# Varying an antibody interface against a DUF7210 domain-containing protein

The site on this DUF7210 domain-containing protein posed a mixed chemical problem. Hydrophobic side chains and exposed backbone lay among lysines and acidic residues, so an antibody Fv had to cover greasy surface while accommodating the polar groups beside it. All structures and binding outcomes here were computational predictions, and none was measured in an assay.

Target sequence: MKLKAIKPIYIGGDVVVEGREFETNEQHGRELERKGYAVEVEIMDAAEPAEPAEPVEAVNSDKGKKGKK

Starting Fv: VH: EVQLVESGGGLVQPGGSLRLSCAASEFSISDYDMSWVRQAPGKGLEWVSVIFKNGIIFYADSVKGRFTISRDNSKNTLYLQMNSLRAEDTGVYYCARIYFQKIDYWGQGTLVTVSS VL: DIQMTQSPSSLSASVGDRVTITCQASQDVFTALNWYQQKPGKAPKLLIFDISKLYTGVPSRFSASGSGTDFTFTISSLQPEDIATYYCHQMFSVPFTFGQGTRLEIK

Residues are numbered sequentially along each chain, not by an antibody convention. Each trial was compared with the parent, the best design up to that point.

## Trial 1: light-chain D28E

Light-chain Asp28, in CDR-L1, lay against target Lys35 in a salt bridge, and its backbone hydrogen-bonded to target Tyr37. Predicted binding under D28E was impaired, and the parent stayed. Glutamate kept these interactions, so the contacts did not explain the loss, though the pose shifted, perhaps to accommodate the extra methylene.

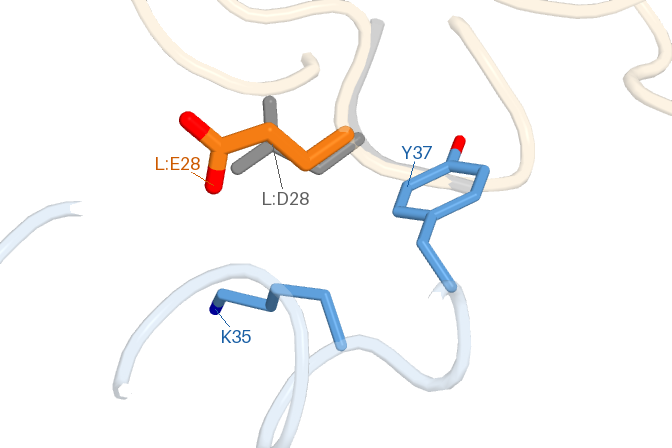
Light-chain D28E with target Lys35 and Tyr37, showing the old side chain in gray, the new in orange and target residues in blue. Here and below, any dashes link polar atoms that lie close in one sampled model; only those that persist from model to model count as bonds in the text.

## Trial 2: light-chain D50F

Light-chain Asp50, in CDR-L2, had no lasting contact with the target. Computed affinity after D50F was essentially unchanged, and the mutation was not kept. The pose moved, but phenylalanine found no steady partner either, which probably explained the indifference.

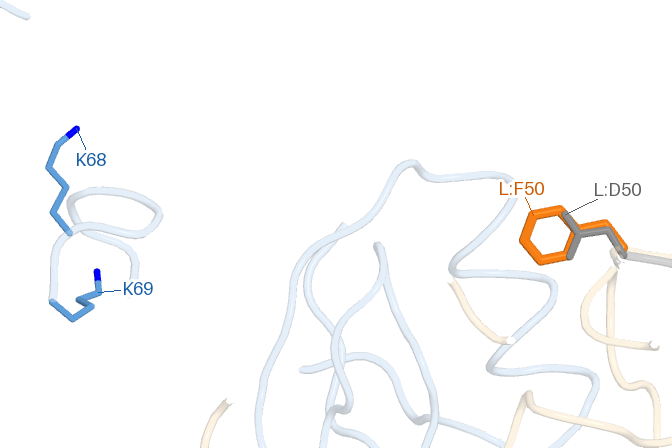
Light-chain D50F with target Lys68 and Lys69.

## Trial 3: heavy-chain I56W

Heavy-chain Ile56, in CDR-H2, rested on target Val15 and Val17. In silico, the I56W variant's affinity improved, and it became the parent. In an adjusted pose, tryptophan covered both valines and reached target Glu54, while heavy-chain Asn54 gained a hydrogen bond to the Val15 backbone. The broad indole probably buried more of this hydrophobic patch.

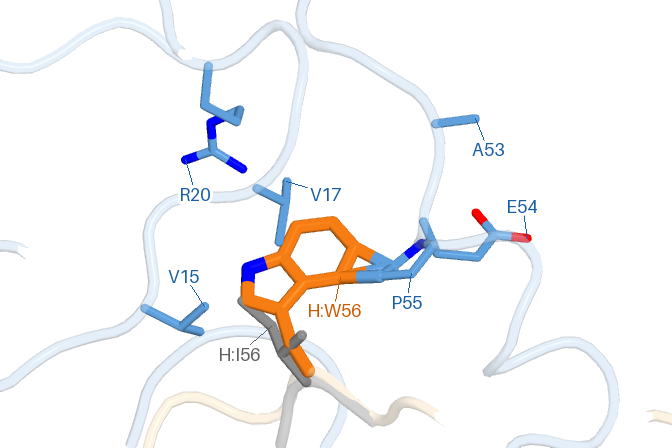
Heavy-chain I56W with target Val15, Val17 and Glu54, the old binder superposed on the new pose.

## Trial 4: light-chain F92Y

Light-chain Phe92, in CDR-L3, nestled against target Ile9, Leu32 and Tyr37 and made a backbone-to-backbone hydrogen bond with target Tyr10. Variant F92Y showed a large loss in predicted affinity and was dropped. It could not be placed reliably on the target, leaving no contacts to interpret. Plausibly, the hydroxyl found neither room nor a partner in this hydrophobic cluster.

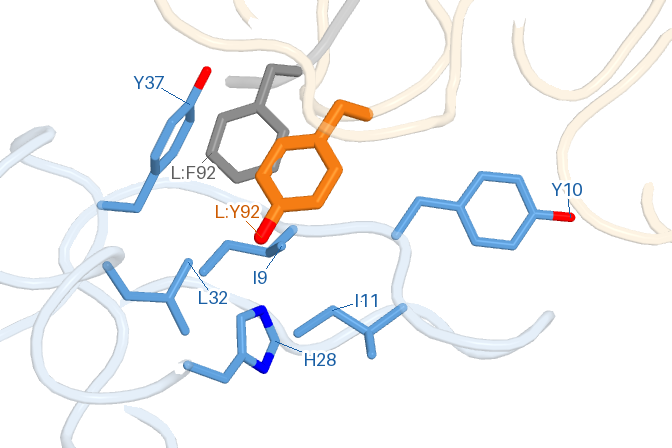
Light-chain F92Y with target Ile9, Tyr10, Leu32 and Tyr37.

## Trial 5: light-chain V94I

Light-chain Val94, in CDR-L3, touched target Pro8, and their backbones were hydrogen-bonded. With V94I, the target was expected to be held far more weakly, so valine stayed. Isoleucine preserved both interactions, but the pose shifted and heavy-chain Asn54 lost its bond to target Val15. The added bulk may have displaced the Fv, although the local contacts hardly explained so large a penalty.

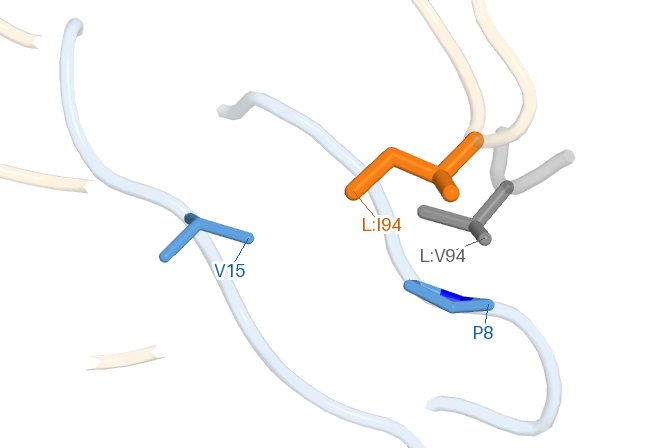
Light-chain V94I with target Pro8 and Val15.

## Trial 6: heavy-chain I51R + N54W + light-chain Q27V

In CDR-H2, heavy-chain Ile51 had no steady target contact and Asn54 bonded to the target Val15 backbone. Light-chain Gln27, in CDR-L1, was by then hydrogen-bonded only to target Lys7. Modelled binding under this combination was severely impaired, and it was discarded.

Arg51 made no steady contact, Trp54 grazed target Asp14, and Val27 leaned on target Tyr37. As the pose moved, CDR-H3 gained contacts around target Tyr10 and Gly12. However, heavy-chain Lys53 lost its hold on target Gly13 and Asp14, and light-chain Asp28 lost its salt bridge. The polar losses probably outweighed the gains, but no single mutation could be blamed.

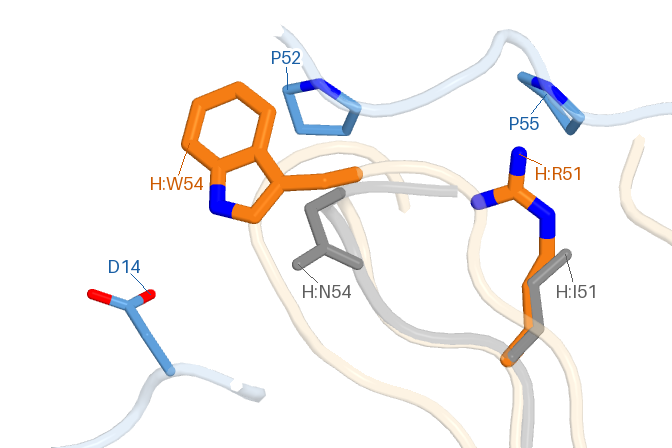
Heavy-chain N54W and I51R with target Asp14, Pro52 and Pro55, the old binder superposed on the new pose.

## Trial 7: light-chain Q27N

Light-chain Gln27 still hydrogen-bonded to target Lys7. Predicted affinity after Q27N improved, and this variant became the parent. Asparagine instead hydrogen-bonded to the target Lys35 backbone and to Tyr37, also lying against that tyrosine. The shorter amide apparently suited this spot well enough to offset light-chain Asp28 now sitting near the like-charged target Glu31.

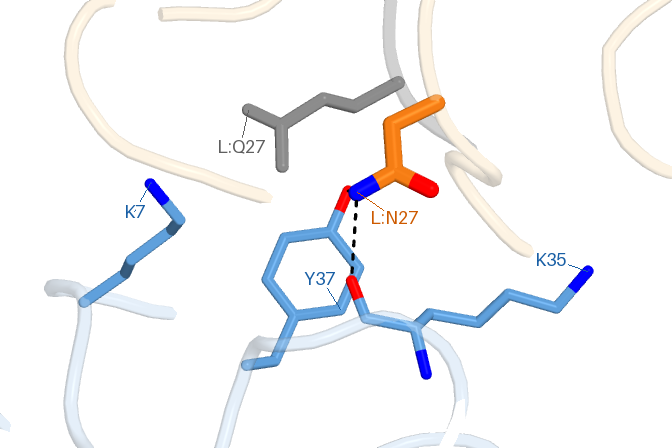
Light-chain Q27N with target Lys7, Lys35 and Tyr37.

## Trial 8: heavy-chain K53S

Heavy-chain Lys53, in CDR-H2, hydrogen-bonded to the target Gly13 backbone and formed a salt bridge with Asp14. The K53S variant's computed affinity declined, so lysine was retained. In a shifted pose, serine only brushed target Asp62 and Lys66. It presumably lacked the reach and charge to replace lysine.

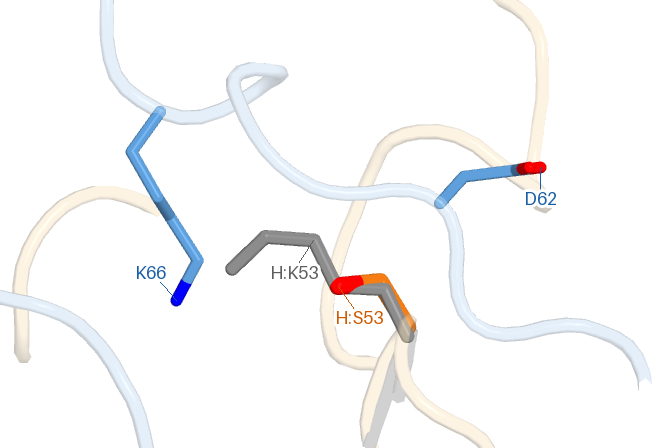
Heavy-chain K53S with target Asp62 and Lys66, the old binder superposed on the new pose.

## Trial 9: heavy-chain F58G

Heavy-chain Phe58, in CDR-H2, lay across target Pro8 and Val17. Variant F58G suffered a steep loss in modelled affinity and was set aside. Glycine made no lasting contact, the pose changed, and heavy-chain Lys53 and Asn54 lost their bonds to target Gly13, Asp14 and Val15. The ring probably both buried hydrophobic surface and positioned the loop.

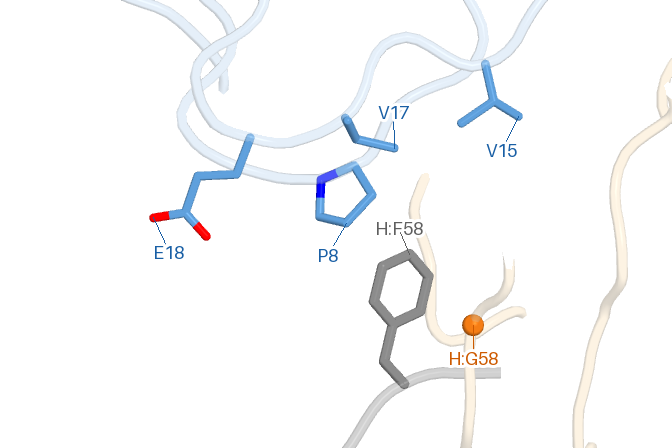
Heavy-chain F58G with target Pro8, Val15, Val17 and Glu18.

## Trial 10: light-chain F92V

Light-chain Phe92 spanned target Ile9, Leu32 and Tyr37. With F92V, the Fv was predicted to hold the target much more weakly, and the parent stood. Valine kept the backbone bond to target Tyr10 and touched Tyr37 in a shifted pose, but missed Ile9 and Leu32. It seemed too small to fill the space.

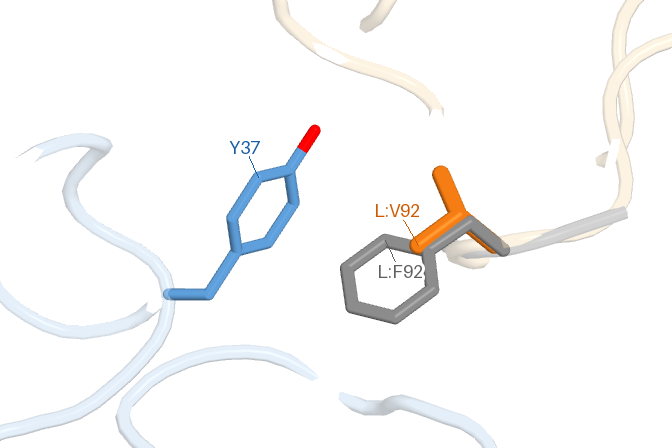
Light-chain F92V with target Tyr37, the old binder superposed on the new pose.

## Trial 11: heavy-chain I98P + light-chain F30Y + F96Y

Heavy-chain Ile98, in CDR-H3, skimmed target Tyr10, against which light-chain Phe96 of CDR-L3 rested. Light-chain Phe30, in CDR-L1, covered target His28, Glu31, Leu32 and Tyr37. Predicted binding under these mutations was badly impaired, and none was kept. No dependable pose emerged. Proline might have distorted its loop, or either hydroxyl might have disturbed the packing, but the trial could not separate these possibilities.

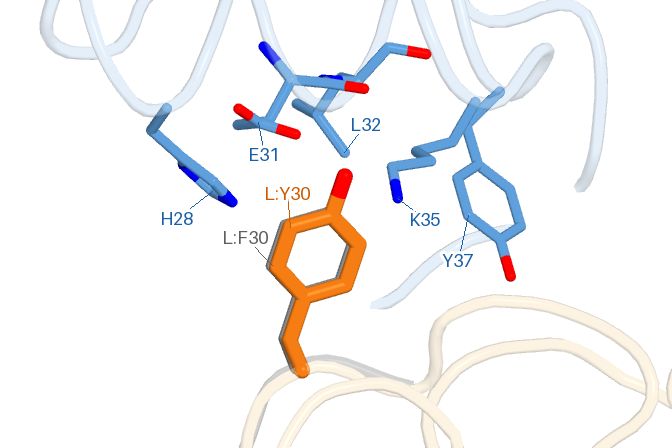
Light-chain F30Y with target His28, Glu31, Leu32 and Tyr37, the variant superposed on the earlier design's pose.

## Trial 12: heavy-chain I29V + G55R + light-chain S93M

Heavy-chain Ile29 in CDR-H1 and Gly55 in CDR-H2 had no steady target contacts. Light-chain Ser93, in CDR-L3, hydrogen-bonded to the target Pro8 backbone. Computed affinity after these mutations improved, and all three passed into the new parent.

The pose shifted, with Val29 still making no steady contact and Arg55 just grazing target Pro55. Met93 traded serine's hydrogen bond for packing against target Lys7, Ile9 and Tyr37. That added burial was a plausible cause, though no variant isolated it.

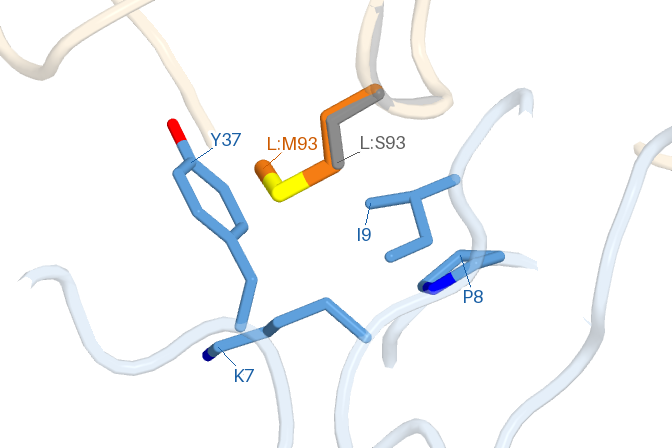
Light-chain S93M with target Lys7, Pro8, Ile9 and Tyr37, the old binder superposed on the new pose.

## Trial 13: light-chain F92M

Light-chain Phe92 still contacted target Ile9, Leu32 and Tyr37. In silico, the F92M variant's affinity fell below the parent's, and phenylalanine stayed. Methionine retained Ile9, Tyr37 and the backbone bond to target Tyr10, but lost Leu32. The shifted pose added packing elsewhere, on target Pro8, Gly13 and Lys35. The flexible chain probably replaced the ring only in part.

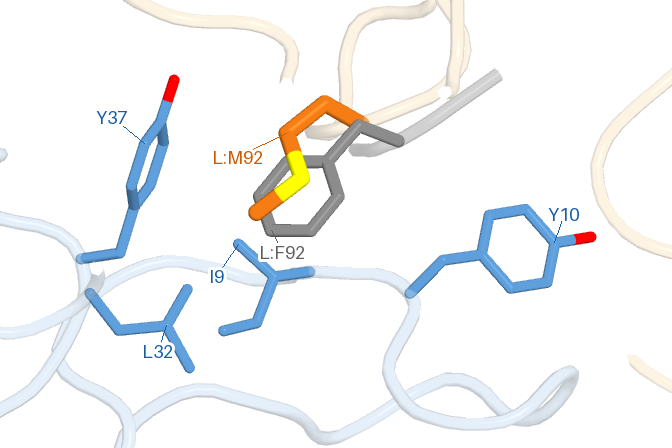
Light-chain F92M with target Ile9, Tyr10, Leu32 and Tyr37.

## Trial 14: heavy-chain R55G + light-chain M93D + V94I

Heavy-chain Arg55 grazed target Pro55, light-chain Met93 lay on target Lys7, Ile9 and Tyr37, and light-chain Val94 touched and backbone-bonded to target Pro8. This variant showed a large loss in predicted affinity and was not carried forward.

Gly55 had no steady contact, Asp93 gained a salt bridge to target Lys7 but lost Ile9, and Ile94 lost the backbone bond. The pose moved, and CDR-H3 gained contacts with target Tyr10. Heavy-chain Phe58 slid from target Val17 to Val15, while heavy-chain Lys53 lost its salt bridge and Asn54 its hydrogen bond. V94I, already costly alone, was a likely contributor, but the other effects could not be separated.

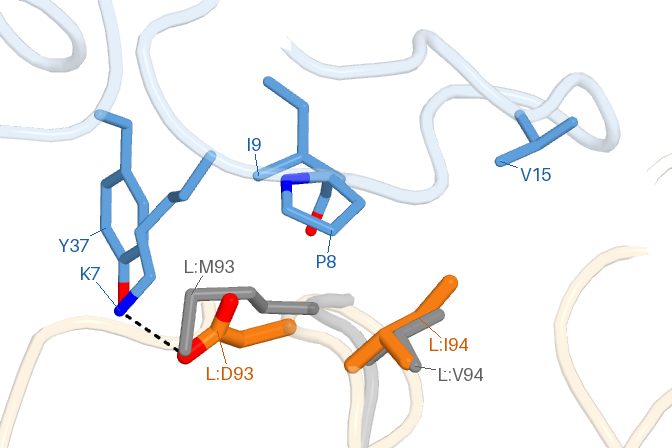
Light-chain M93D and V94I with target Lys7, Pro8, Ile9 and Tyr37, the old binder superposed on the new pose.

## Trial 15: light-chain F92L

Light-chain Phe92 again sat among target Ile9, Leu32 and Tyr37. With F92L, the expected hold on the target was far weaker, and the parent remained. Like valine, leucine shifted the pose and kept only Tyr37 and the backbone bond to target Tyr10. Across the substitutions tried here, shape seemed to matter as well as hydrophobicity, with the flat, unsubstituted ring fitting best.

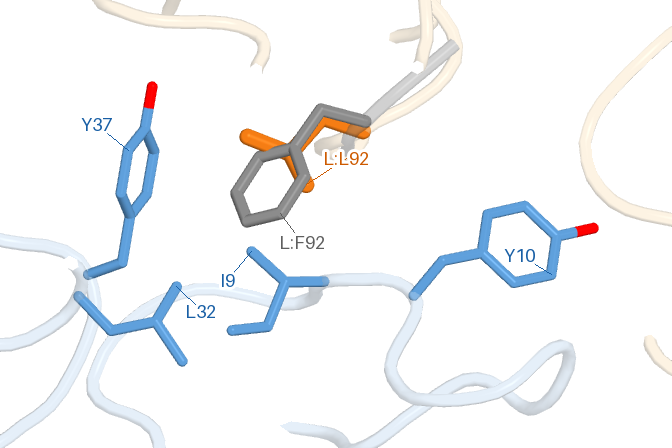
Light-chain F92L with target Ile9, Tyr10, Leu32 and Tyr37.

## The resulting design

The best design came from trial 12 and carried heavy-chain I29V + G55R + I56W and light-chain Q27N + S93M. Its predicted binding was far better than the starting Fv's, and its interface was modelled with confidence.

Final Fv: VH: EVQLVESGGGLVQPGGSLRLSCAASEFSVSDYDMSWVRQAPGKGLEWVSVIFKNRWIFYADSVKGRFTISRDNSKNTLYLQMNSLRAEDTGVYYCARIYFQKIDYWGQGTLVTVSS VL: DIQMTQSPSSLSASVGDRVTITCQASNDVFTALNWYQQKPGKAPKLLIFDISKLYTGVPSRFSASGSGTDFTFTISSLQPEDIATYYCHQMFMVPFTFGQGTRLEIK

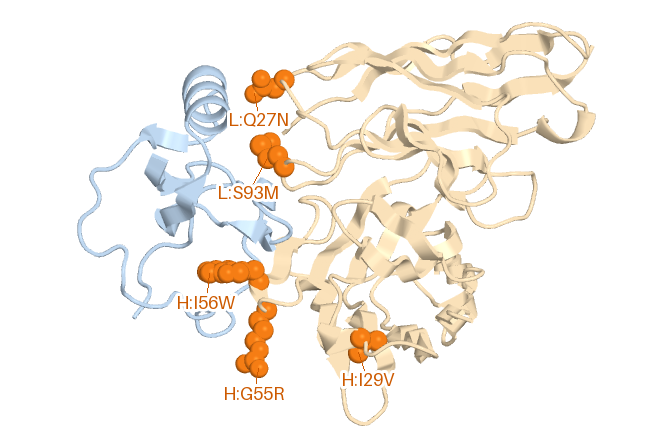
The final complex, with the target pale blue, the binder pale orange and side chains that differ from the start as orange spheres.

## What this target wants from a binder

The predictions favored aromatic cover for the hydrophobic patches: light-chain Phe92 against target Ile9, Leu32 and Tyr37, heavy-chain Trp56 over target Val15 and Val17, and heavy-chain Phe58 across target Pro8 and Val17. Light-chain Phe30 on the helix, Met93 beside target Ile9 and Phe96 on target Tyr10 completed the packing, though none was tested alone.

Around this core, they favored polar side chains of the right reach: light-chain Asn27 and Asp28 at target Lys35 and Tyr37, and heavy-chain Lys53 at target Gly13 and Asp14. Heavy-chain Asn54 bonded to the target Val15 backbone, and CDR-L3 paired with the backbone of target Pro8 and Tyr10.

They argued against tyrosine or aliphatic residues at light-chain 92, lengthening light-chain Asp28 or Val94, and stripping back heavy-chain Lys53 or Phe58. Even one extra carbon could be costly in predicted affinity, and new contacts brought no net gain in the variants that disrupted the polar bonds of CDR-H2.